The target is a surface antigen-like protein from Emiliania huxleyi, or possibly one domain of it: TTLLSVDFPSSLVSVGDCAFHCCTALTSVALPVGVVSIGEEAFCSCSSLASVTLPASVTSIGRGAFRSCRSLTSVALPAGVVSIGEEAFSSCSLTSIHLPAGVTSIGYRTFAGCR

The starting design is a minibinder of 94 residues: GLSSYFEIGDAQFMEVEGEESRNAFFLYIRNVPKKIVKDLKEFLEEKGIKVYVSPRDEDHVNLNLIAFGYDSEESVEELKEEIREFIEEKIEEQ

Computed backbone of the complex, before any changes:
């Protein structure tokens, strides 16, 4: 829970389920080019996470991936995103969102609790 | 219960950005029987509501609705009641 930042290997294809669950000190994440999917609850309860950069290769955002990221006020969804999982941005602080035209799946309560 | 159980969840107001930025209302419906989904989607799309179907299990789905033009809690509650009545009627027809 004291992790402030993460250096990702450039070969990373996916962020694993719960990889950074409850990393409450993490303030920013820049995922490398080549990441296709973000796992379930990968950044759940990263309460200080304010900045996330999702590369254009991302197509899938897992269930609860950013749930309870209360400092997250904006996120740019890459144009290739097809699916956004249940509660993926629940209890964040998003006030607006641009949904890419290719999104075909939005899970239950994806943006619930956003202020 | 003996019939399919569904739940209409809390509304979330959010600005949906695009060529025409508009305030939108997100409504979540849990546990909708697959057999009524086609009729329900048609009902909602005739109202201009975007419907996203999310898998749940073999016989049910969850829905996210994006609605524009619902600017007050009263209009949102009216829509929710219309949806509830529609779903209940379709389930009883099965």
């Amino acid at each position: 829970t004291t992790l402030l930042s993460v250096d990702f290997p450039s070969s990373l294809v996916s962020v694993g389920d719960c990889a950074f669950h409850c990393c409450t000190a993490l303030t920013s994440v820049a995922l490398p080019v080549g990441v296709v999917s973000i796992g379930e609850e990968a950044f759940c309860s990263c309460s200080s996470l304010a900045s996330v950069t999702l590369p254009a290769s991302v197509t899938s955002i897992g269930r609860g991936a950013f749930r309870s990221c209360r400092s997250l006020t904006s996120v740019a969804l890459p144009a290739g995103v097809v699916s956004i999982g249940e509660e993926a941005f629940s209890s964040c602080s998003l006030t607006s969102i641009h949904l890419p035209a290719g999104v075909t799946s939005i899970g239950y309560r994806t943006f619930a609790g956003c202020r | 219960g003996l019939s399919s159980y569904f739940e209409i969840g809390d509304a979330q107001f959010m600005e949906v950005e695009g060529e025409e930025s508009r305030n939108a209302f997100f409504l979540y419906i849990r546990n909708v029987p697959k057999k009524i989904v086609k009729d329900l989607k048609e009902f909602l799309e005739e109202k201009g509501i975007k419907v996203y179907v999310s898998p749940r299990d073999e016989d049910h789905v969850n829905l996210n609705l994006i609605a524009f033009g619902y600017d007050s809690e009263e209009s949102v509650e009216e829509l929710k009641e219309e949806i509830r009545e529609f779903i209940e009627e379709k389930i009883e027809e099965q």

The site lies at the target's C-terminal end, between Leu94 and Arg115, and every residue named in that range belongs to the target. It comprises a short strand, Ser96 to His98, and loops that mix nonpolar residues such as Leu99, Ile106 and Phe111 with polar ones such as Tyr108 and Arg109. All structures are computed models, and the effects on binding are predicted from them rather than measured. Each round alters the best design so far, called the reference. The first reference is the starting design, which cannot be placed reliably on the target.

## Round 1

If tyrosine 28 to tryptophan and asparagine 64 to glutamine are introduced into the binder, binding is predicted to improve. A defined complex emerges, with Trp28 lying against target Tyr108 and Arg109. Gln64 also touches Tyr108 and hydrogen-bonds to the Arg109 backbone. The broader ring and longer amide may reach this loop more easily, though this round cannot separate their effects. Both changes are carried forward.

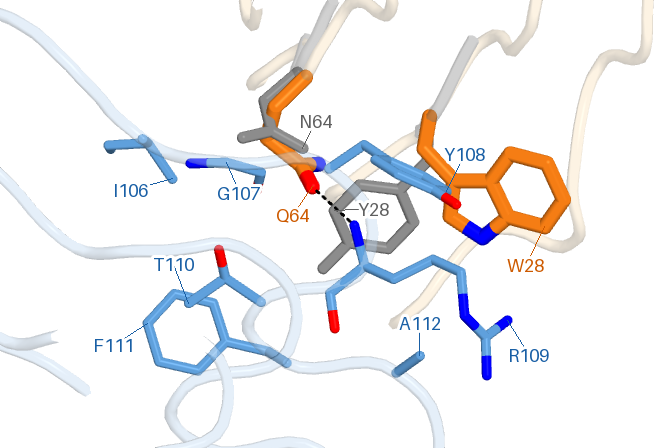
Asparagine 64 to glutamine and tyrosine 28 to tryptophan beside target Ile106 to Ala112, with old side chains gray, new ones orange and target residues blue. These views use one predicted model apiece and draw its polar contacts as dashes; the text counts only contacts that most of the models share.

## Round 2

The computed verdict on phenylalanine 13 to glycine, glutamate 17 to isoleucine and phenylalanine 25 to proline is improved binding. Ile17 gives up the glutamate's hydrogen bond to target Ser96 but still rests on Ser96 and His98, and its backbone now pairs with Leu99 as well as Ile97. A beta-branched residue favors strand geometry, which may help this pairing. In the binder's loops, Gly13 only grazes Thr95, and position 25 still makes no lasting contact.

Elsewhere, binder Met14 gains contact with Cys114 and Val16 with Leu99 and Phe111, while Gln12 lets go of Gly113 and Cys114. All three changes are kept, with no separate credit to any.

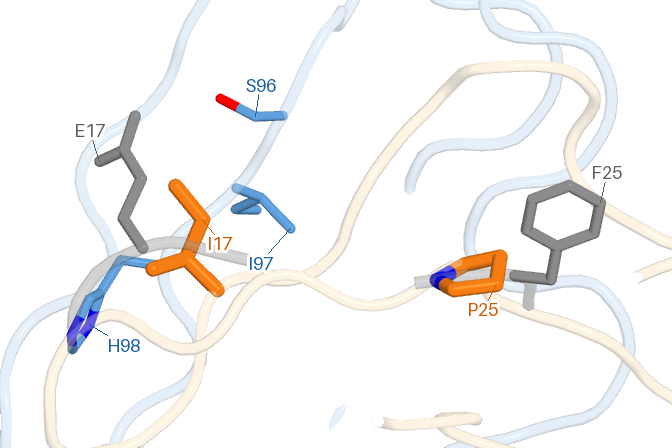
Glutamate 17 to isoleucine and phenylalanine 25 to proline, with target Ser96, Ile97 and His98.

## Round 3

With glutamate 15 to aspartate and glutamate 19 to asparagine in place, the binder is predicted to fall far below the reference. Asp15 retains the backbone bonds to target Thr95 and Ile97. Asn19 meets Ala101 more fully than glutamate does, and binder Ala11 settles against Phe111, but Ile17 loses Ser96. These small shifts hardly explain the drop. Both new residues are poor strand formers and may unsettle the pairing strand. Neither is kept.

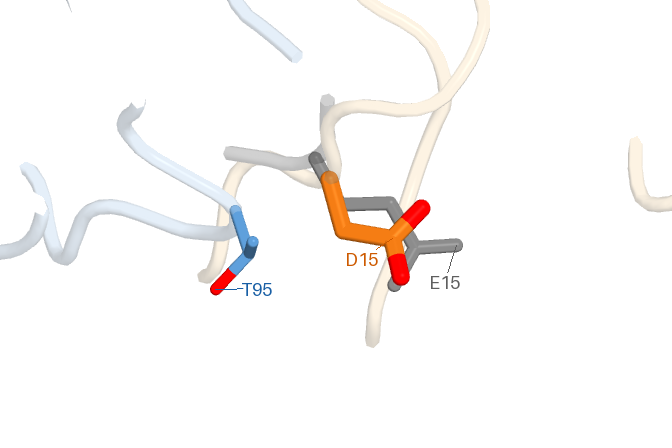
Glutamate 15 to aspartate beside target Thr95.

## Round 4

If isoleucine 17 is changed to phenylalanine, binding is expected to weaken sharply. The backbone pairing survives, but the ring lies on target Ile97 and His98 and leaves Ser96. New contacts from binder Val16 to Ile97 and from the Gly18 backbone to His98 do not compensate. A bulky aromatic group seems to fit this strand less well than a compact, branched one, and Ile17 stays.

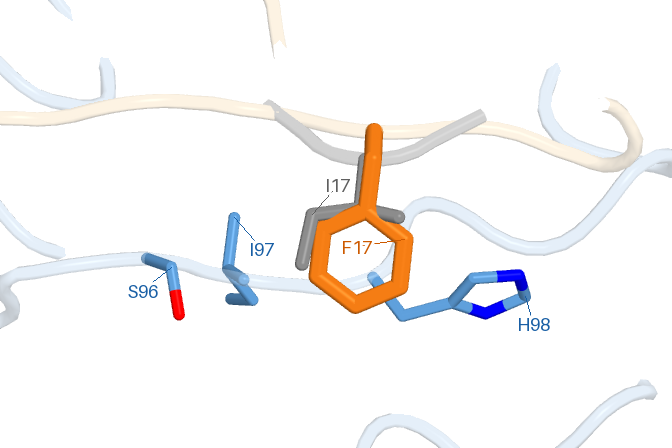
Isoleucine 17 to phenylalanine beside target Ser96, Ile97 and His98.

## Round 5

The predicted verdict on isoleucine 17 to serine is reduced binding. Ser17 keeps the backbone pairing and hydrogen-bonds to target His98, and binder Val16 picks up Ile97. However, the isoleucine's packing across Ser96 and His98 is gone, suggesting that a polar bond does not replace that cover. The change is dropped.

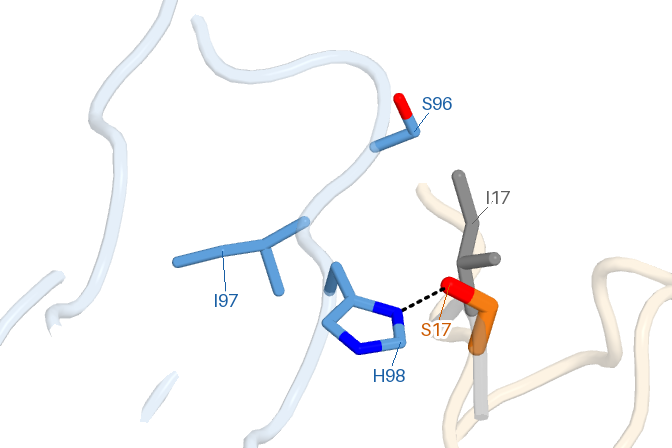
Isoleucine 17 to serine beside target Ser96, Ile97 and His98.

## Round 6

With methionine 14 to serine in place, the modelled binder greatly underperforms the reference. Met14 reaches from a loop to target Leu94, Thr95, Ser96, Ile97, Phe111 and Cys114, whereas the serine variant has no reliable placement. A long, flexible, nonpolar chain probably anchors both ends of the site in a way that a short hydroxyl group cannot. Met14 is retained.

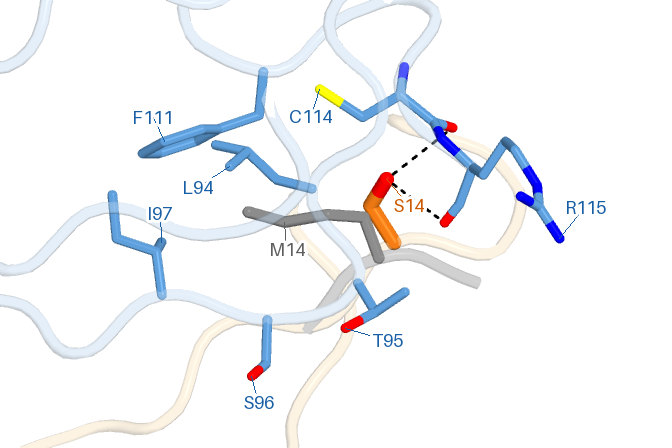
Methionine 14 to serine among target Leu94 to Ile97, Phe111 and Cys114.

## Round 7

If tyrosine 52 is changed to glutamate, predicted binding weakens severely. In the reference, the ring covers target Leu99, Val103, Thr104 and Ile106, and without it no dependable complex forms. The likely cause is the exchange of a broad aromatic surface for a charge against a mostly nonpolar patch. Tyr52 stays.

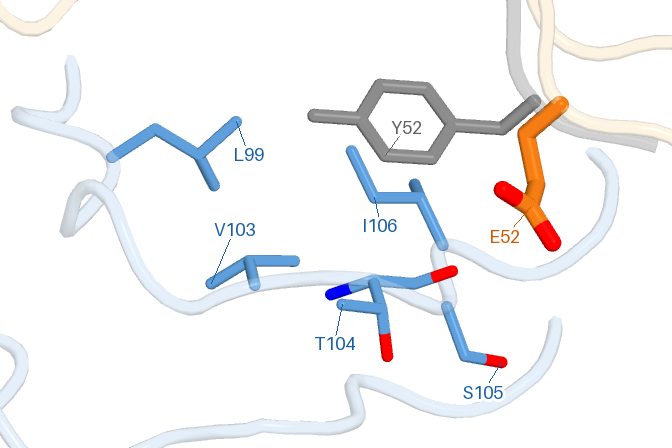
Tyrosine 52 to glutamate beside target Leu99 and Val103 to Ile106.

## Round 8

For alanine 11 to tyrosine together with isoleucine 17 to leucine, the computed verdict is greatly reduced binding. Beforehand, Ala11 brushes target Phe111 and Ile17 sits on the target strand. Afterwards, the binder's position is uncertain. Tyrosine might crowd the loop, and leucine lacks beta branching, but either or both could be responsible. Neither is kept.

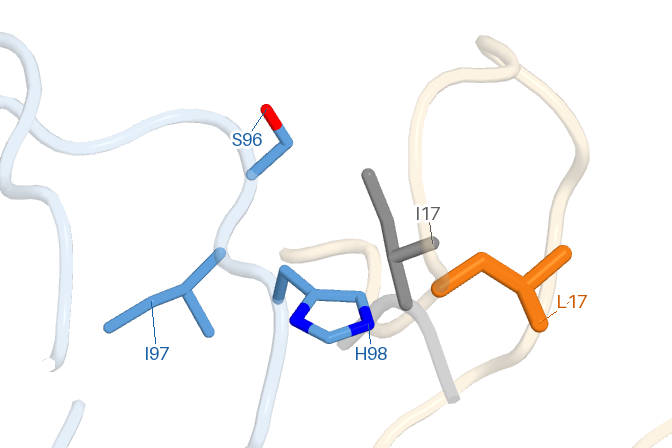
Isoleucine 17 to leucine beside target Ser96, Ile97 and His98.

## Round 9

With glutamate 15 to lysine in place, the binder is predicted to outperform the reference. Lys15 makes the same backbone bonds to target Thr95 and Ile97, while binder Ala11 gains packing against Phe111 and Tyr52 against Ser105. The lysine shows no salt bridge to the target, so the benefit may be indirect, through local charge or the seating of the strand. Lys15 joins the reference.

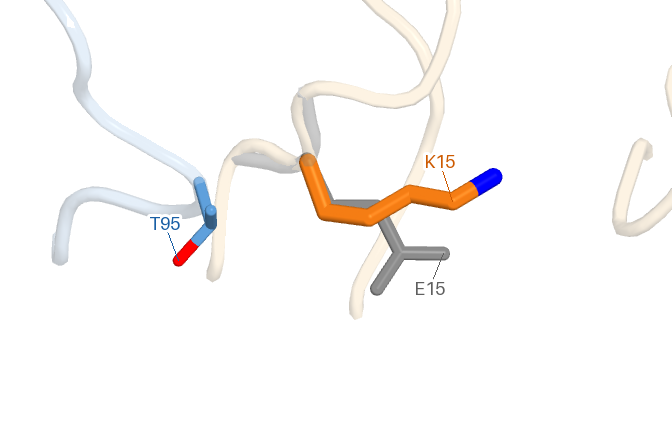
Glutamate 15 to lysine beside target Thr95.

## Round 10

If glutamate 85 is changed to lysine, binding is expected to stay about the same. The position lies in the binder's second helix, where neither residue engages the target. This suggests that the gain at position 15 is not simply a matter of net charge. The reference keeps Glu85.

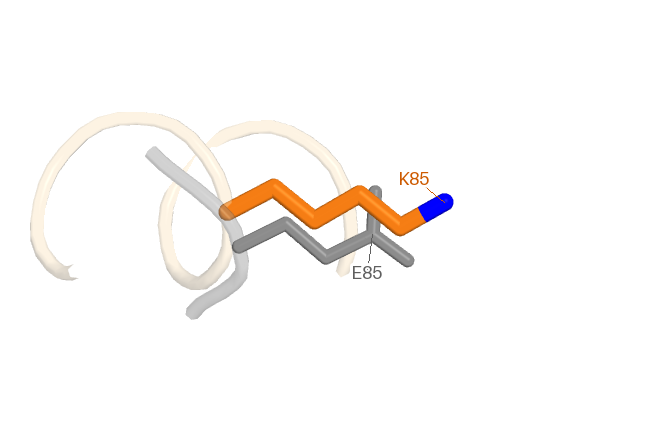
Glutamate 85 to lysine, with no target residue near enough to be drawn.

## Round 11

The modelled verdict on tryptophan 28 to tyrosine, glutamine 64 to asparagine and phenylalanine 68 to tyrosine is much weaker binding. Tyr28 retains the contacts with target Tyr108, Arg109 and Ala112 and adds a hydrogen bond to Arg109. Asn64 keeps Ile106 and adds a bond to the Gly107 backbone, but no longer packs against Gly107 or Tyr108. Binder Tyr52 loses Ser105, and loop position 68 stays out of contact. Extra hydrogen bonds apparently do not offset the lost packing. All three changes are discarded.

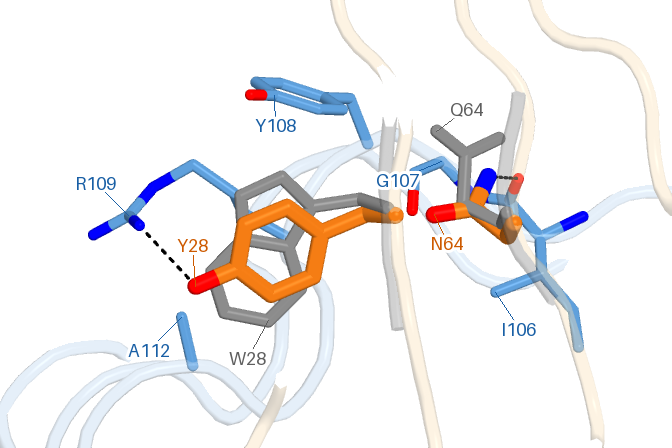
Glutamine 64 to asparagine and tryptophan 28 to tyrosine beside target Ile106 to Arg109 and Ala112.

## Round 12

With glutamate 19 to tryptophan in place, the binder is predicted to trail the reference by a wide margin. Glu19, on the pairing strand, rests against target Ala101, whereas Trp19 finds no stable partner. The large ring may be hard to accommodate, although the lost contact alone seems too small to explain the result. Glu19 stays.

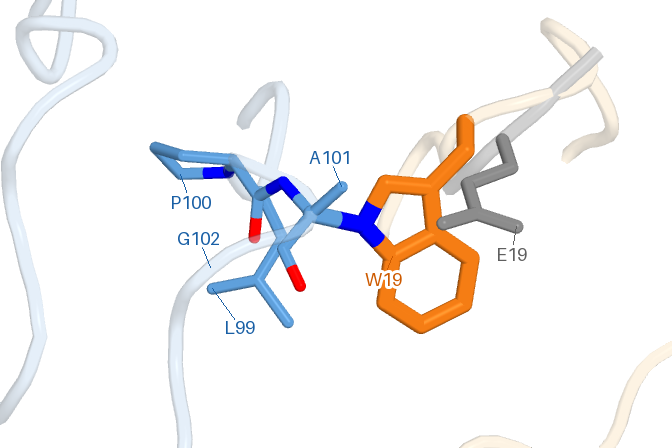
Glutamate 19 to tryptophan beside target Leu99 to Gly102.

## Round 13

If isoleucine 17 to leucine and glutamine 64 to asparagine are introduced, computed binding weakens greatly. Both positions keep their hydrogen bonds to the target backbone, but Leu17 loses packing against Ser96 and Asn64 against Gly107 and Tyr108. Binder Tyr52 also parts from Ser105. These conservative changes appear to thin the interface in separate places, and neither is kept.

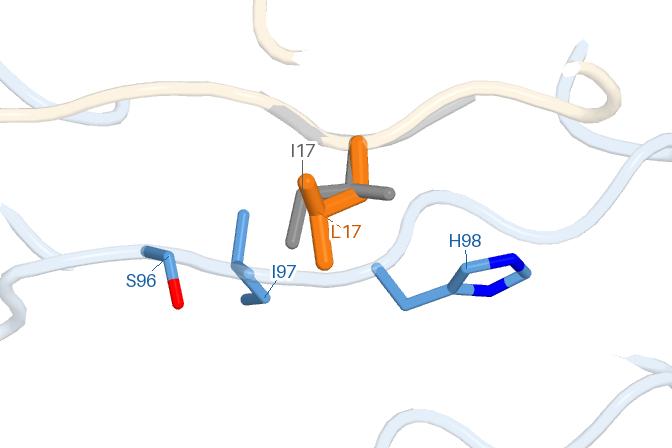
Isoleucine 17 to leucine with target Ser96, Ile97 and His98.

## Round 14

The predicted verdict on asparagine 62 to isoleucine is strongly reduced binding. Either side chain touches target Tyr108, but with isoleucine present, Gln64 on the same binder strand loses its bond to the Ile106 backbone and its contact with Tyr108. Binder Ser54 bonds to that backbone instead. The branched side chain may displace its neighbor, and Asn62 is retained.

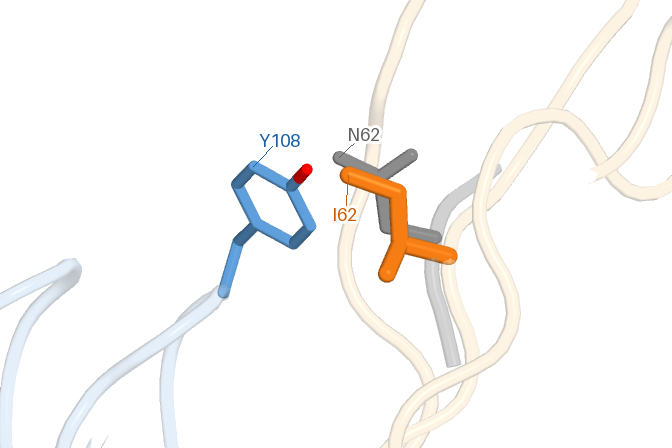
Asparagine 62 to isoleucine beside target Tyr108.

## Round 15

With only glutamine 64 to asparagine in place, the binder is expected to underperform the reference. Asn64 hydrogen-bonds to the backbone of target Tyr108 as well as Ile106, yet its packing shrinks from Ile106, Gly107 and Tyr108 to Ile106 alone. Glutamine's extra methylene probably lets it lie along the loop, and Gln64 stays. The drop is smaller than in rounds 11 and 13, implying that the accompanying changes there carry a cost too.

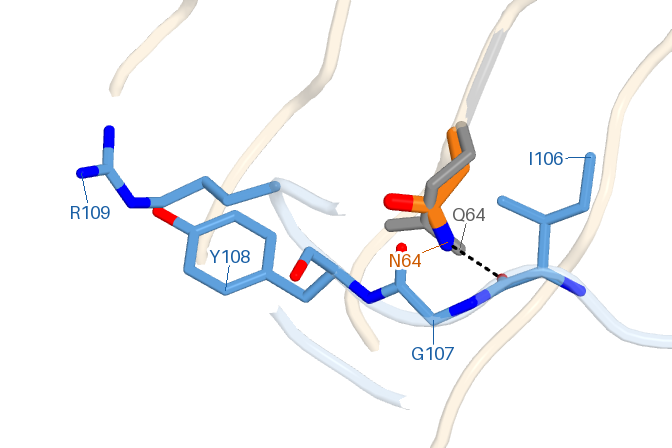
Glutamine 64 to asparagine beside target Ile106 to Arg109.

## Round 16

If phenylalanine 26 is changed to leucine, binding is predicted to weaken steeply. Phe26, on the same strand as Trp28, spans target Ile106 and Phe111, and the leucine variant cannot be positioned with confidence. Nonpolar character alone seems insufficient without the ring's reach and flat face. Phe26 stays.

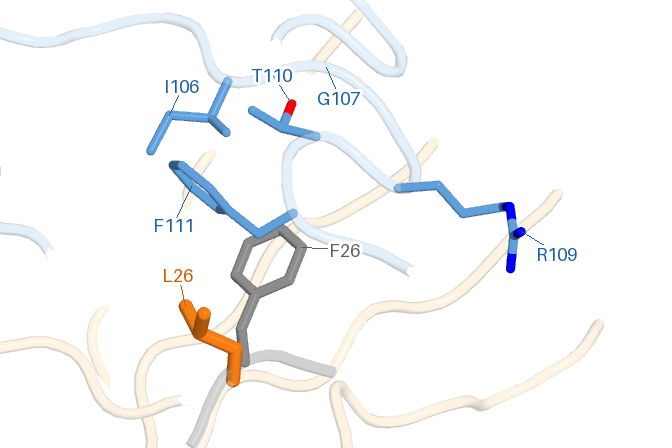
Phenylalanine 26 to leucine beside target Ile106, Gly107 and Arg109 to Phe111.

## Round 17

The computed verdict on alanine 11 to proline, methionine 14 to lysine and tyrosine 52 to tryptophan is far weaker binding. In the reference, Ala11 touches target Phe111, Met14 bridges the ends of the site, and Tyr52 covers Val103 to Ile106. The variant yields no trustworthy complex. A charge in the nonpolar surroundings of Met14 is a plausible cause, but a stiffer loop or a larger ring could also contribute. None is kept.

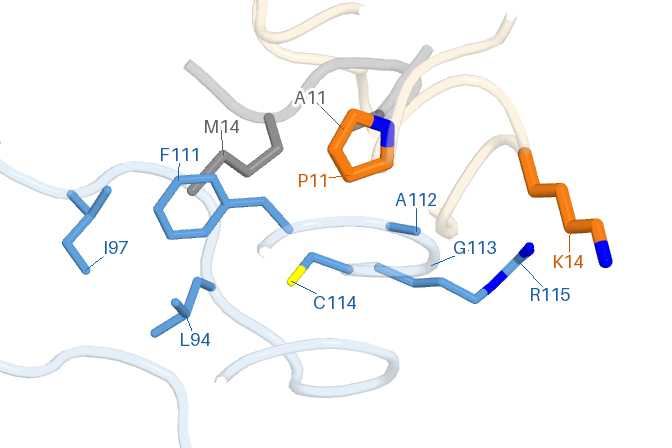
Methionine 14 to lysine and alanine 11 to proline, laid onto the earlier design's pose beside target Leu94, Ile97 and Phe111 to Arg115.

## Round 18

With arginine 30 to glycine in place, the modelled binder outperforms the reference. Arg30, further along the strand from Trp28, lies against target Tyr108, which Gly30 scarcely reaches. Binder Glu7, on the first strand, now hydrogen-bonds to Tyr108. Removing the long, positive side chain may free Glu7 or clear its approach to the tyrosine. Gly30 is carried forward.

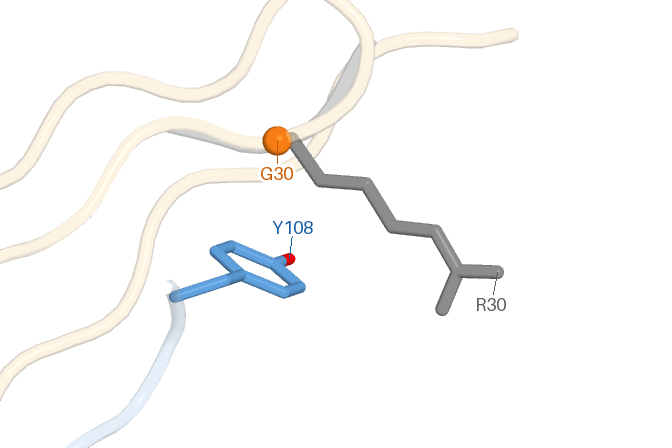
Arginine 30 to glycine beside target Tyr108.

## The resulting design

The best design overall comes from round 18: GLSSYFEIGDAQGMKVIGEESRNAPFLWIGNVPKKIVKDLKEFLEEKGIKVYVSPRDEDHVNLQLIAFGYDSEESVEELKEEIREFIEEKIEEQ

It carries Gly13, Lys15, Ile17, Pro25, Trp28, Gly30 and Gln64 in place of the starting residues. Its interface is modelled with confidence, and it is predicted to bind far better than the starting design.

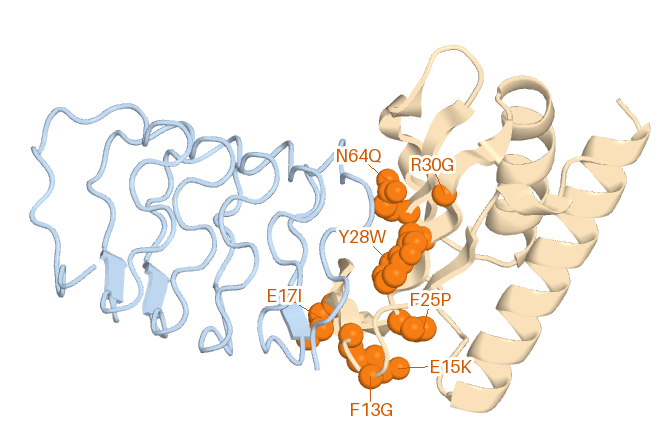
The whole final complex, with the target pale blue, the binder pale orange and side chains that differ from the start as orange spheres.

## What the target asks of a binder

The predictions favor a binder strand that pairs with the backbone of target Thr95, Ile97 and Leu99. On that strand they prefer lysine at 15 and compact, beta-branched isoleucine at 17 over Ser96 and His98, supported by Val16 against Leu99 and Phe111 and by Glu19 against Ala101. Nonpolar packing appears to secure the pairing, with long, flexible Met14 reaching from Leu94 to Cys114, aromatic Phe26 on Ile106 and Phe111, and aromatic Tyr52 on the patch around Val103.

Around target Tyr108, the favored arrangement has a broad ring at binder position 28, asparagine at 62 and the longer amide of glutamine at 64. Glycine at 30 seems to leave room for a hydrogen bond from Glu7.

The predictions argue against a small polar residue at 14 or 17, a bulky ring at 17 or 19, leucine at 26, a negative charge at 52, isoleucine at 62 and a shorter amide at 64. At both 17 and 64, they favor keeping close packing over trading it for an additional hydrogen bond.